Designing an antibody Fv against GTP-dependent dephospho-CoA kinase

The target is GTP-dependent dephospho-CoA kinase from Pyrobaculum arsenaticum.

Target sequence: MTCYKLSRRRDLFAFPYPLTVWRDPPRSVEVVRDFVESYDIRHIYTVGDVVTRNFLEYGLAPTSVAVDEKTRRGIKVEGLGLYKRVIRVNNPPGYITEEAWAAVEEAVEGGVLIKVDGEEDMLSLAFIKLAPPRSVVAYGHYLGALVAIPVDWYRDSILRLFNYLEQCQQKA

Starting antibody, with each chain numbered sequentially: VH: EVQLLESGGDLVQPGGSLRLSCAASGFTFSQYAMNWVRQAPGKGLEWVSAIPGSGGHTQYADSVKGRFTISRDNSQNTLYLQMNSLRVEDTAVYICAKDWNYYYGYFDYWGQGTLVTVSS VL: DIQMTQSPSSLSASVGDRVTITCRASQGIRSWLAWFQQKPGKAPKSLIYAASMLLDKVPTQFSGSGSGTDFTLTISSLQPEDFATYYCQQYNDYPYTFGGGTKVEIK

Structure prediction before any mutation:
């Protein structure tokens, strides 16, 4: 029932929302770890192969993850065996498909790996909408920073981006 | 294979002190929160304390706060519980439990426990 | 603190019976509930996390359901090795709390 397509104001989707960390790993992960411990964050959700690899490699394993495994050659995400529930979805660029939305609804409960055929980056918005309190949603900024959204502080602000999405029909 | 082995349980008088240890192996110790859970004889389970992988922000049940201190030595793969001002109601088997993740709250592995008896 | 009320406190059953154990939270805990099995003199053994997610190597007669405040552990066909005490545990919020346990005894 829920399907969205990016229609306008793509610049707002590229804005480096708080918290944006302009450091290379492992330091980027360490900043999030300090935040998580200081503010009683219970759940971390990562969207994207590089972000997921860095969190797993540097010892801050996410509650659930979404990857497309089509990331540039030479990038391999180790440690995905931690996630016992694997859900595969189709998600074209610029979309949040009905099946991707349903996968995120399950993934916020924890222990889920979403494997995306297509592009996973829009799933960060679904995670931000659906994550429980005390959650951080982390993804990569195109300029190389780590974006980590603490939903208790910024969910409502980020959800305004749905005004720039259109409802779509589920593709067969 | 994940293994958790507790030690240090003993008979002590009320007001006494005791230090428990839990030796961990089979996983990267510093990446997981660790917990103490206790079970009084013939009773159910009670969570006592938690510590994240870094050793940072520790948590305690109200019944032990101010008397017990959880700590860890990541170089020795060992979890500790320092118990001071012990009371008869602290009598229990103390069980070391591994969090599934850094600070998730679900315990995927449990030790066998070590018995602490507090009596005159 | 989130109180966990588990029922029944004990039950008698025969091999092959369907057994249902319930656990009720004093406030909403979403699906952040685990089930453990404990045999006398043994450490607890993890069965289920996230209310319904069965761990590897846990026999398939075990299943969990529920969300919010009401949760159920079901043993679809009781086996000789399933006679034990079962506990629920919430991990929604500090302090983590357990139900009082359900002892499943052979009839």
């Amino acid at each position: 029932m829920t399907c969205y397509k990016l229609s306008r104001r793509r610049d707002l989707f590229a804005f480096p929302y708080p918290l944006t960390v302009w450091r290379d790993p492992p330091r980027s992960v360490e900043v999030v770890r300090d935040f998580v411990e200081s503010y009683d964050i219970r759940h971390i959700y990562t969207v994207g192969d590089v972000v997921t690899r860095n969190f797993l490699e540097y010892g801050l394993a996410p509650t659930s993850v979404a990857v497309d495994e089509k990331t540039r050659r030479g990038i391999k995400v180790e440690g995905l065996g931690l996630y016992k529930r694997v859900i595969r979805v189709n998600n074209p660029p610029g979309y949040i498909t009905e099946e991707a939305w349903a996968a995120v609804e399950e993934a916020v409960e924890g222990g889920v790996l979403i494997k995306v055929d297509g592009e996973e980056d829009m799933l960060s918005l679904a995670f931000i909408k659906l994550a429980p309190p005390r959650s951080v949603v982390a993804y990569g900024h195109y300029l190389g920073a780590l974006v980590a959204i603490p939903v208790d502080w910024y969910r409502d602000s980020i959800l305004r981006l749905f005004n720039y999405l259109e409802q779509c029909q589920q593709k067969a | 294979e994940v293994q958790l082995l507790e030690s240090g349980g003993d008979l002590v008088q009320p007001g006494g002190s005791l230090r428990l240890s839990c030796a961990a192996s089979g996983f990267t110790f510093s990446q997981y929160a660790m917990n103490w859970v206790r079970q009084a004889p013939g009773k159910g389970l009670e969570w006592v304390s938690a510590i994240p992988g870094s050793g940072g922000h520790t948590q305690y049940a109200d019944s032990v706060k101010g008397r017990f201190t959880i700590s860890r030595d990541n170089s020795q793969n060992t979890l500790y519980l320092q118990m001071n001002s012990l009371r008869v109601e602290d009598t229990a088997v103390y069980i070391c439990a591994k969090d599934w993740n850094y600070y998730y709250g679900y315990f995927d592995y449990w030790g066998q426990g070590t018995l602490v008896t507090v009596s005159s | 603190d989130i109180q966990m009320t588990q029922s029944p406190s004990s039950l008698s059953a025969s091999v092959g019976d369907r057994v249902t154990i319930t656990c009720r939270a004093s406030q909403g805990i979403r699906s952040w509930l685990a089930w453990f099995q404990q045999k006398p003199g043994k450490a607890p053994k993890s069965l289920i996390y996230a209310a319904s997610m069965l761990l590897d190597k846990v026999p398939t007669q075990f299943s969990g359901s529920g969300s919010g405040t009401d949760f159920t552990l079901t043993i679809s066909s009781l086996q000789p090795e399933d006679f034990a005490t079962y506990y629920c545990q919430q991990y929604n919020d500090y302090p983590y709390t357990f139900g009082g346990g359900t002892k499943v005894e052979i009839k």

All structures and outcomes here are computed predictions, and none has been checked by experiment.

1. Does swapping Y to S at heavy-chain position 32 and S to D at heavy-chain position 54 help, hurt or make no difference? It is predicted to hurt badly. S54 hydrogen-bonds to target E37, Y32 has no consistent partner, and the mutant cannot be placed reliably on the target. An aspartate could repel that glutamate, though either swap may be responsible. The starting design remains the baseline.

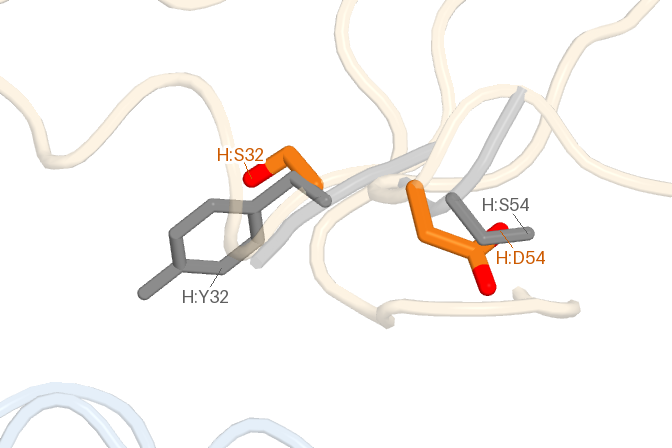
Heavy-chain S to D at 54 and Y to S at 32, with the old binder overlaid on the new pose and no target residue near enough to draw; close-ups show old side chains gray, new ones orange and target residues blue. The close-ups each come from a single predicted structure, whose polar contacts are dashed; the discussion ignores those that don't recur across predictions.

2. What do H to R at heavy-chain position 57 and M to K at light-chain position 53 do to binding? They slightly enhance predicted binding. H57 rests against target E37, whereas R57 only grazes target E37 and D40. K53 keeps methionine's contact with target R85 and adds target E106. Both swaps bring positive charge near acidic residues, which may explain the small gain. Both enter the baseline.

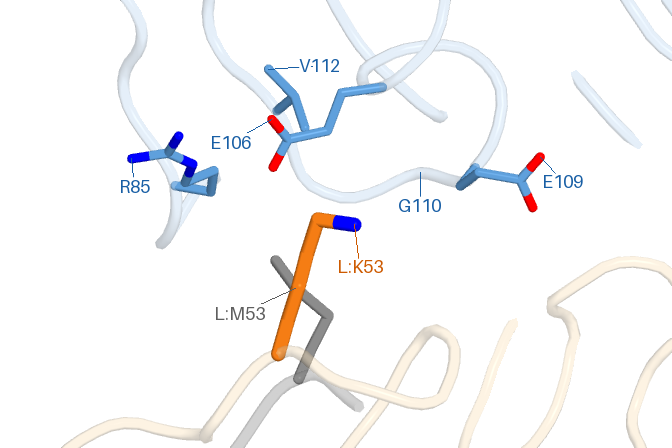
Light-chain M to K at 53, with target R85, E106 and E109.

3. What happens to the interaction with Y to F at heavy-chain position 103 and S to H at light-chain position 31? Nothing notable; the modelled interaction holds. Y103 lies against target V36 and E37, while F103, lacking the hydroxyl, meets target V36, I41, R42 and I44. Light-chain position 31 touches target E109 either way. The contacts shift without a clear advantage, so the baseline stays.

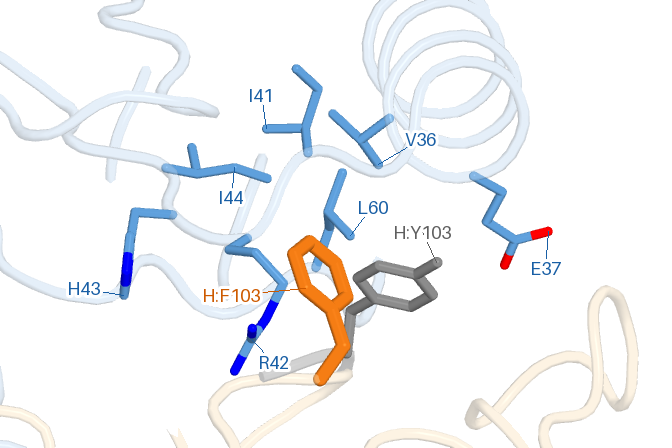
Heavy-chain Y to F at 103, with target V36, E37, I41, R42 and I44.

4. Are P to S at heavy-chain position 52 and L to E at light-chain position 55 helpful, harmful or neutral? Together they are predicted to help. P52 only brushes target E37, but serine has a hydroxyl and forms a hydrogen bond to it. Neither L55 nor E55 makes a lasting contact here, though light-chain K53 gains a salt bridge to target E109. The new polar contacts plausibly contribute, and both swaps are kept.

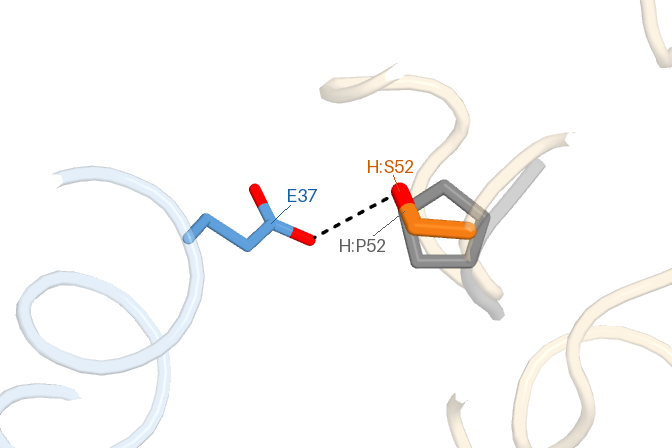
Heavy-chain P to S at 52, with target E37.

5. How does N to S at heavy-chain position 101 affect binding? It greatly impairs predicted binding. N101 touches target A61 and hydrogen-bonds to its backbone; the shorter serine keeps the touch but loses the bond. Heavy-chain R57 also loses a salt bridge to target D40, and heavy-chain W100 leaves target T63. Serine seems too small to anchor this target loop, and the baseline keeps N101.

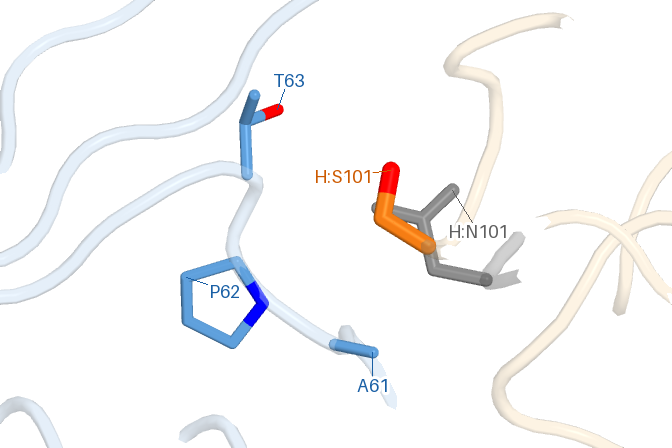
Heavy-chain N to S at 101, with target A61, P62 and T63.

6. Do N to Y at heavy-chain position 101 and Y to D at light-chain position 49 tighten the interaction, loosen it or leave it alone? They loosen the predicted interaction severely, leaving no trustworthy binding arrangement. The swaps remove N101, which bonds to target A61, and framework residue Y49, which skims target K84, R85, G110 and G111. With no reliable new contacts to inspect, the cause cannot be assigned. Neither swap is kept.

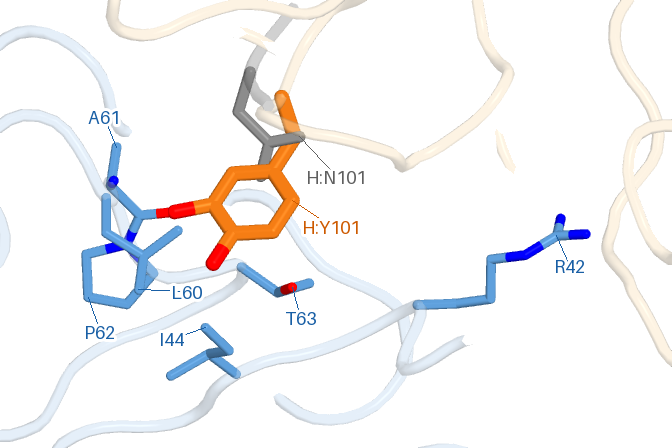
Heavy-chain N to Y at 101, with target L60, A61, P62 and T63.

7. How would you rate S to R at heavy-chain position 52 with R to L at light-chain position 30? The pair is predicted to be about neutral. R52 trades serine's hydrogen bond to target E37 for a salt bridge to target D40 and bonds to the backbone of target V36 and I41. However, it sits near the positive target R42, and L30 makes less contact with target P132 than R30 does. Gains and costs may cancel, and the baseline stands.

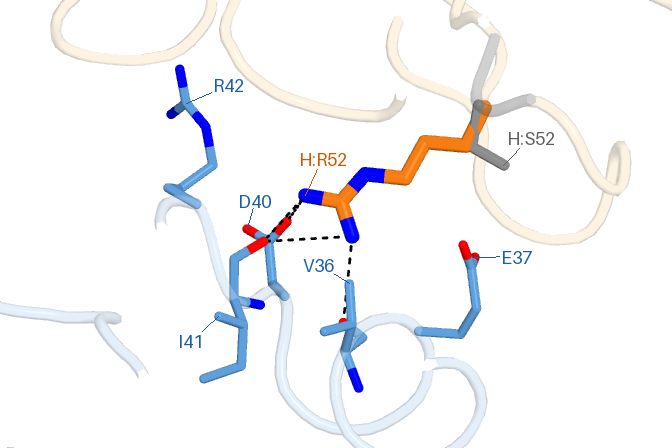
Heavy-chain S to R at 52, with target V36, E37, D40, I41 and R42.

8. What do Q to Y at heavy-chain position 59 and N to F at heavy-chain position 101 do to binding? They enhance it in the prediction. F101 gives up the hydrogen bond to target A61 but nestles among target P62, T63, L82, Y83 and G111. Y59 just reaches target D40, where Q59 has no regular contact. Broad ring packing may replace the lost bond in a way serine cannot. The earlier tyrosine mutant could differ because of its hydroxyl or its accompanying swap. Y59 and F101 join the baseline.

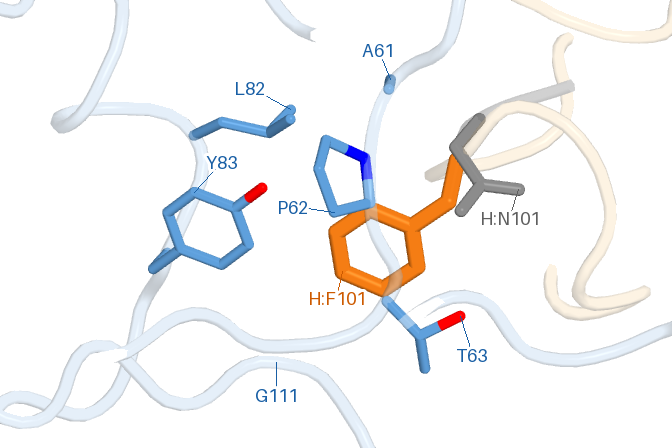
Heavy-chain N to F at 101, with target P62, T63, L82, Y83 and G111.

9. How does the interaction respond to D to Y at light-chain position 93 and Y to D at light-chain position 96? It loosens sharply in the model. D93 forms salt bridges to target R42 and R134, whereas Y93 merely leans on the latter. D96 replaces tyrosine's hydrogen bond to target R42 with a salt bridge. An acid reaching both arginines may be better placed, although the swaps are not tested separately. The baseline is unchanged.

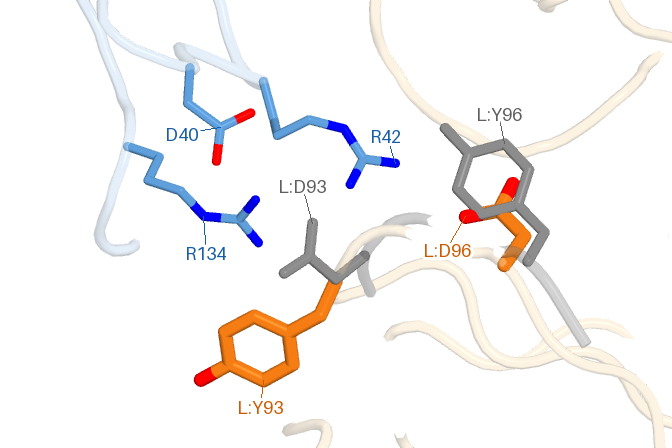
Light-chain D to Y at 93 and Y to D at 96, with target D40, R42 and R134.

10. Do Y to L at heavy-chain position 103 and Y to S at light-chain position 94 help, hurt or neither? Neither, by prediction. Y103 presses on target E37 and R42, while the smaller leucine only skims target V36, I41 and R42. S94 replaces ring packing against target R42 with a hydrogen bond. New polar contacts may offset the thinner packing, and neither swap is carried forward.

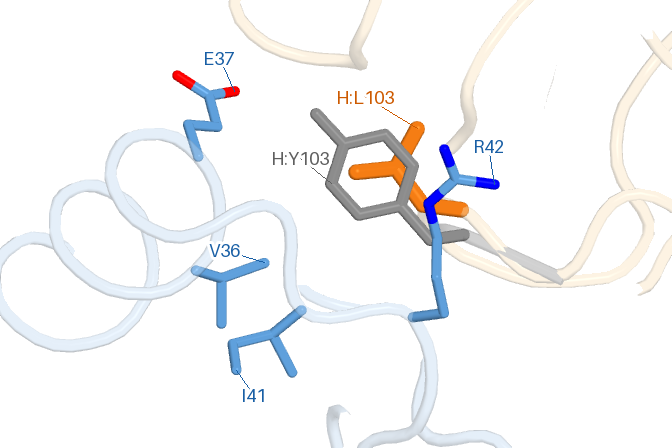
Heavy-chain Y to L at 103, with target V36, E37, I41 and R42.

11. How is binding affected by Q to L at heavy-chain position 31 and Y to F at heavy-chain position 103? Predicted binding is enhanced. Q31 bonds to the backbone of target L56 and touches target G59. L31 lies along target L56, G59 and L60, and its backbone bonds to that of target A61. F103 adds target V36 to tyrosine's contacts. Nonpolar side chains appear to suit these patches, but F103 also features in an earlier neutral pair, so its share is uncertain. Both swaps enter the baseline.

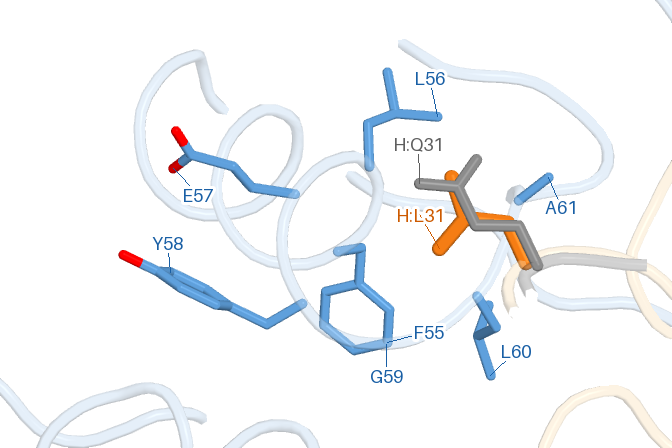
Heavy-chain Q to L at 31, with target L56, G59, L60 and A61.

12. What do S to R at heavy-chain position 52 and G to K at heavy-chain position 56 do to the interaction? Little; it is predicted to hold. R52 again exchanges the hydrogen bond to target E37 for a salt bridge to target D40, now approaching the like charge of target R134. K56, like glycine, hardly reaches target E37. Nearby positive charge may again offset arginine's gains, and the baseline stays.

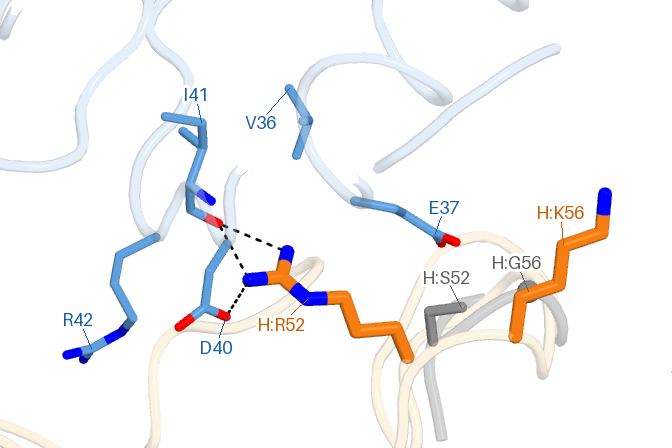
Heavy-chain S to R at 52 and G to K at 56, with target E37, D40 and I41.

13. How would you rate L to I at heavy-chain position 31 with Y to I at heavy-chain position 32? The computed effect is roughly neutral. I31 preserves leucine's contacts and adds packing against target A61. I32 scarcely touches that alanine and loses tyrosine's contact with target L82. Two salt bridges elsewhere also disappear, so the contacts do not fully explain the tie. Neither swap is adopted.

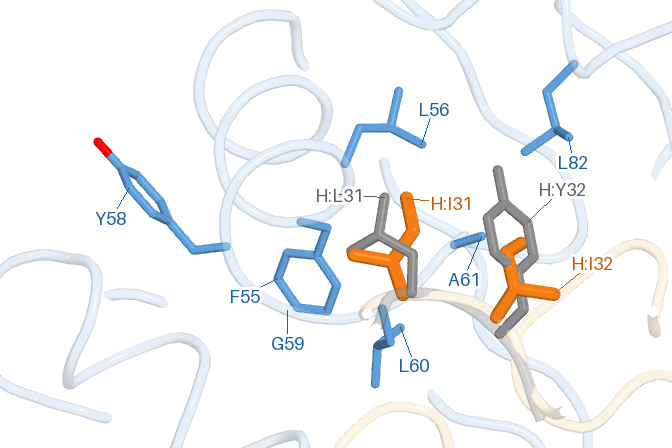
Heavy-chain L to I at 31 and Y to I at 32, with target L56, G59, L60, A61 and L82.

14. What do L to F at heavy-chain position 31 and Y to E at light-chain position 94 do to binding? They impair predicted binding. F31 reaches target L82 but loses target L60 and the backbone bond to target A61, while neighboring heavy-chain Y32 loses its packing. E94 trades tyrosine's contact with target R42 for a salt bridge to target R134. The ring at 31 may be too bulky, though either swap could be responsible. The baseline stands.

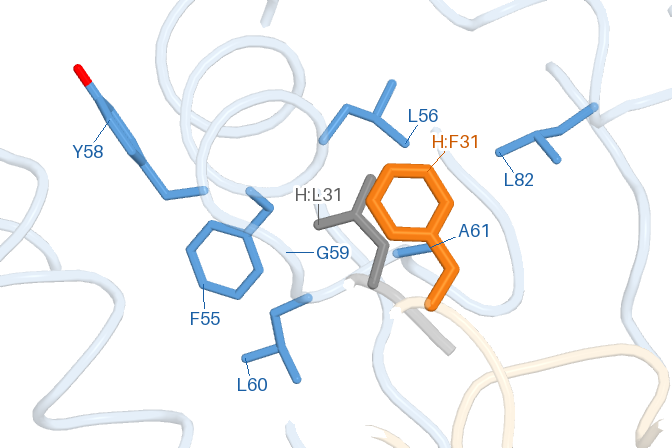
Heavy-chain L to F at 31, with target L56, G59, L60, A61 and L82.

The best design is mutant 11, with a confidently modelled interface and far better predicted binding than the start. It carries heavy-chain L31, S52, R57, Y59, F101 and F103, plus light-chain K53 and E55.

Final sequence: VH: EVQLLESGGDLVQPGGSLRLSCAASGFTFSLYAMNWVRQAPGKGLEWVSAISGSGGRTYYADSVKGRFTISRDNSQNTLYLQMNSLRVEDTAVYICAKDWFYFYGYFDYWGQGTLVTVSS VL: DIQMTQSPSSLSASVGDRVTITCRASQGIRSWLAWFQQKPGKAPKSLIYAASKLEDKVPTQFSGSGSGTDFTLTISSLQPEDFATYYCQQYNDYPYTFGGGTKVEIK

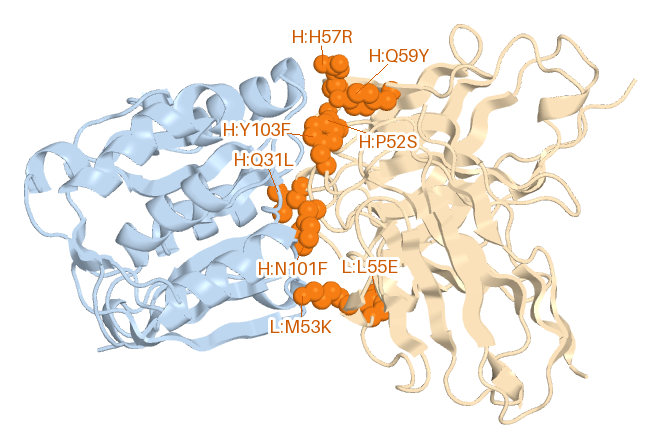
The whole final complex, with the target pale blue, the binder pale orange and side chains that differ from the start as orange spheres.

The predictions favor a nonpolar and aromatic heavy-chain core: an aliphatic residue at 31 against target L56 and L60, and phenylalanine at 101 between the target's A61–T63 loop and L82–Y83. Heavy-chain W100, Y102, F103 and Y104 extend this packing, with 103 appearing fairly tolerant.

Around that core, they favor matched polar partners. Heavy-chain S52 and S54 offer hydroxyls to target E37, and heavy-chain R57 and Y59 engage target D40. Light-chain K53 pairs with target E106 and E109, light-chain E55 and D56 with target K84, and light-chain D93 with target R42 and R134.

The clearest thing to avoid is serine at heavy-chain 101. The other warnings come from pairs: heavy-chain D54 with S32, heavy-chain Y101 with light-chain D49, heavy-chain F31 with light-chain E94, and moving the light-chain acid from 93 to 96. A new salt bridge does not guarantee better predicted binding, especially when it displaces existing contacts or brings like charges together.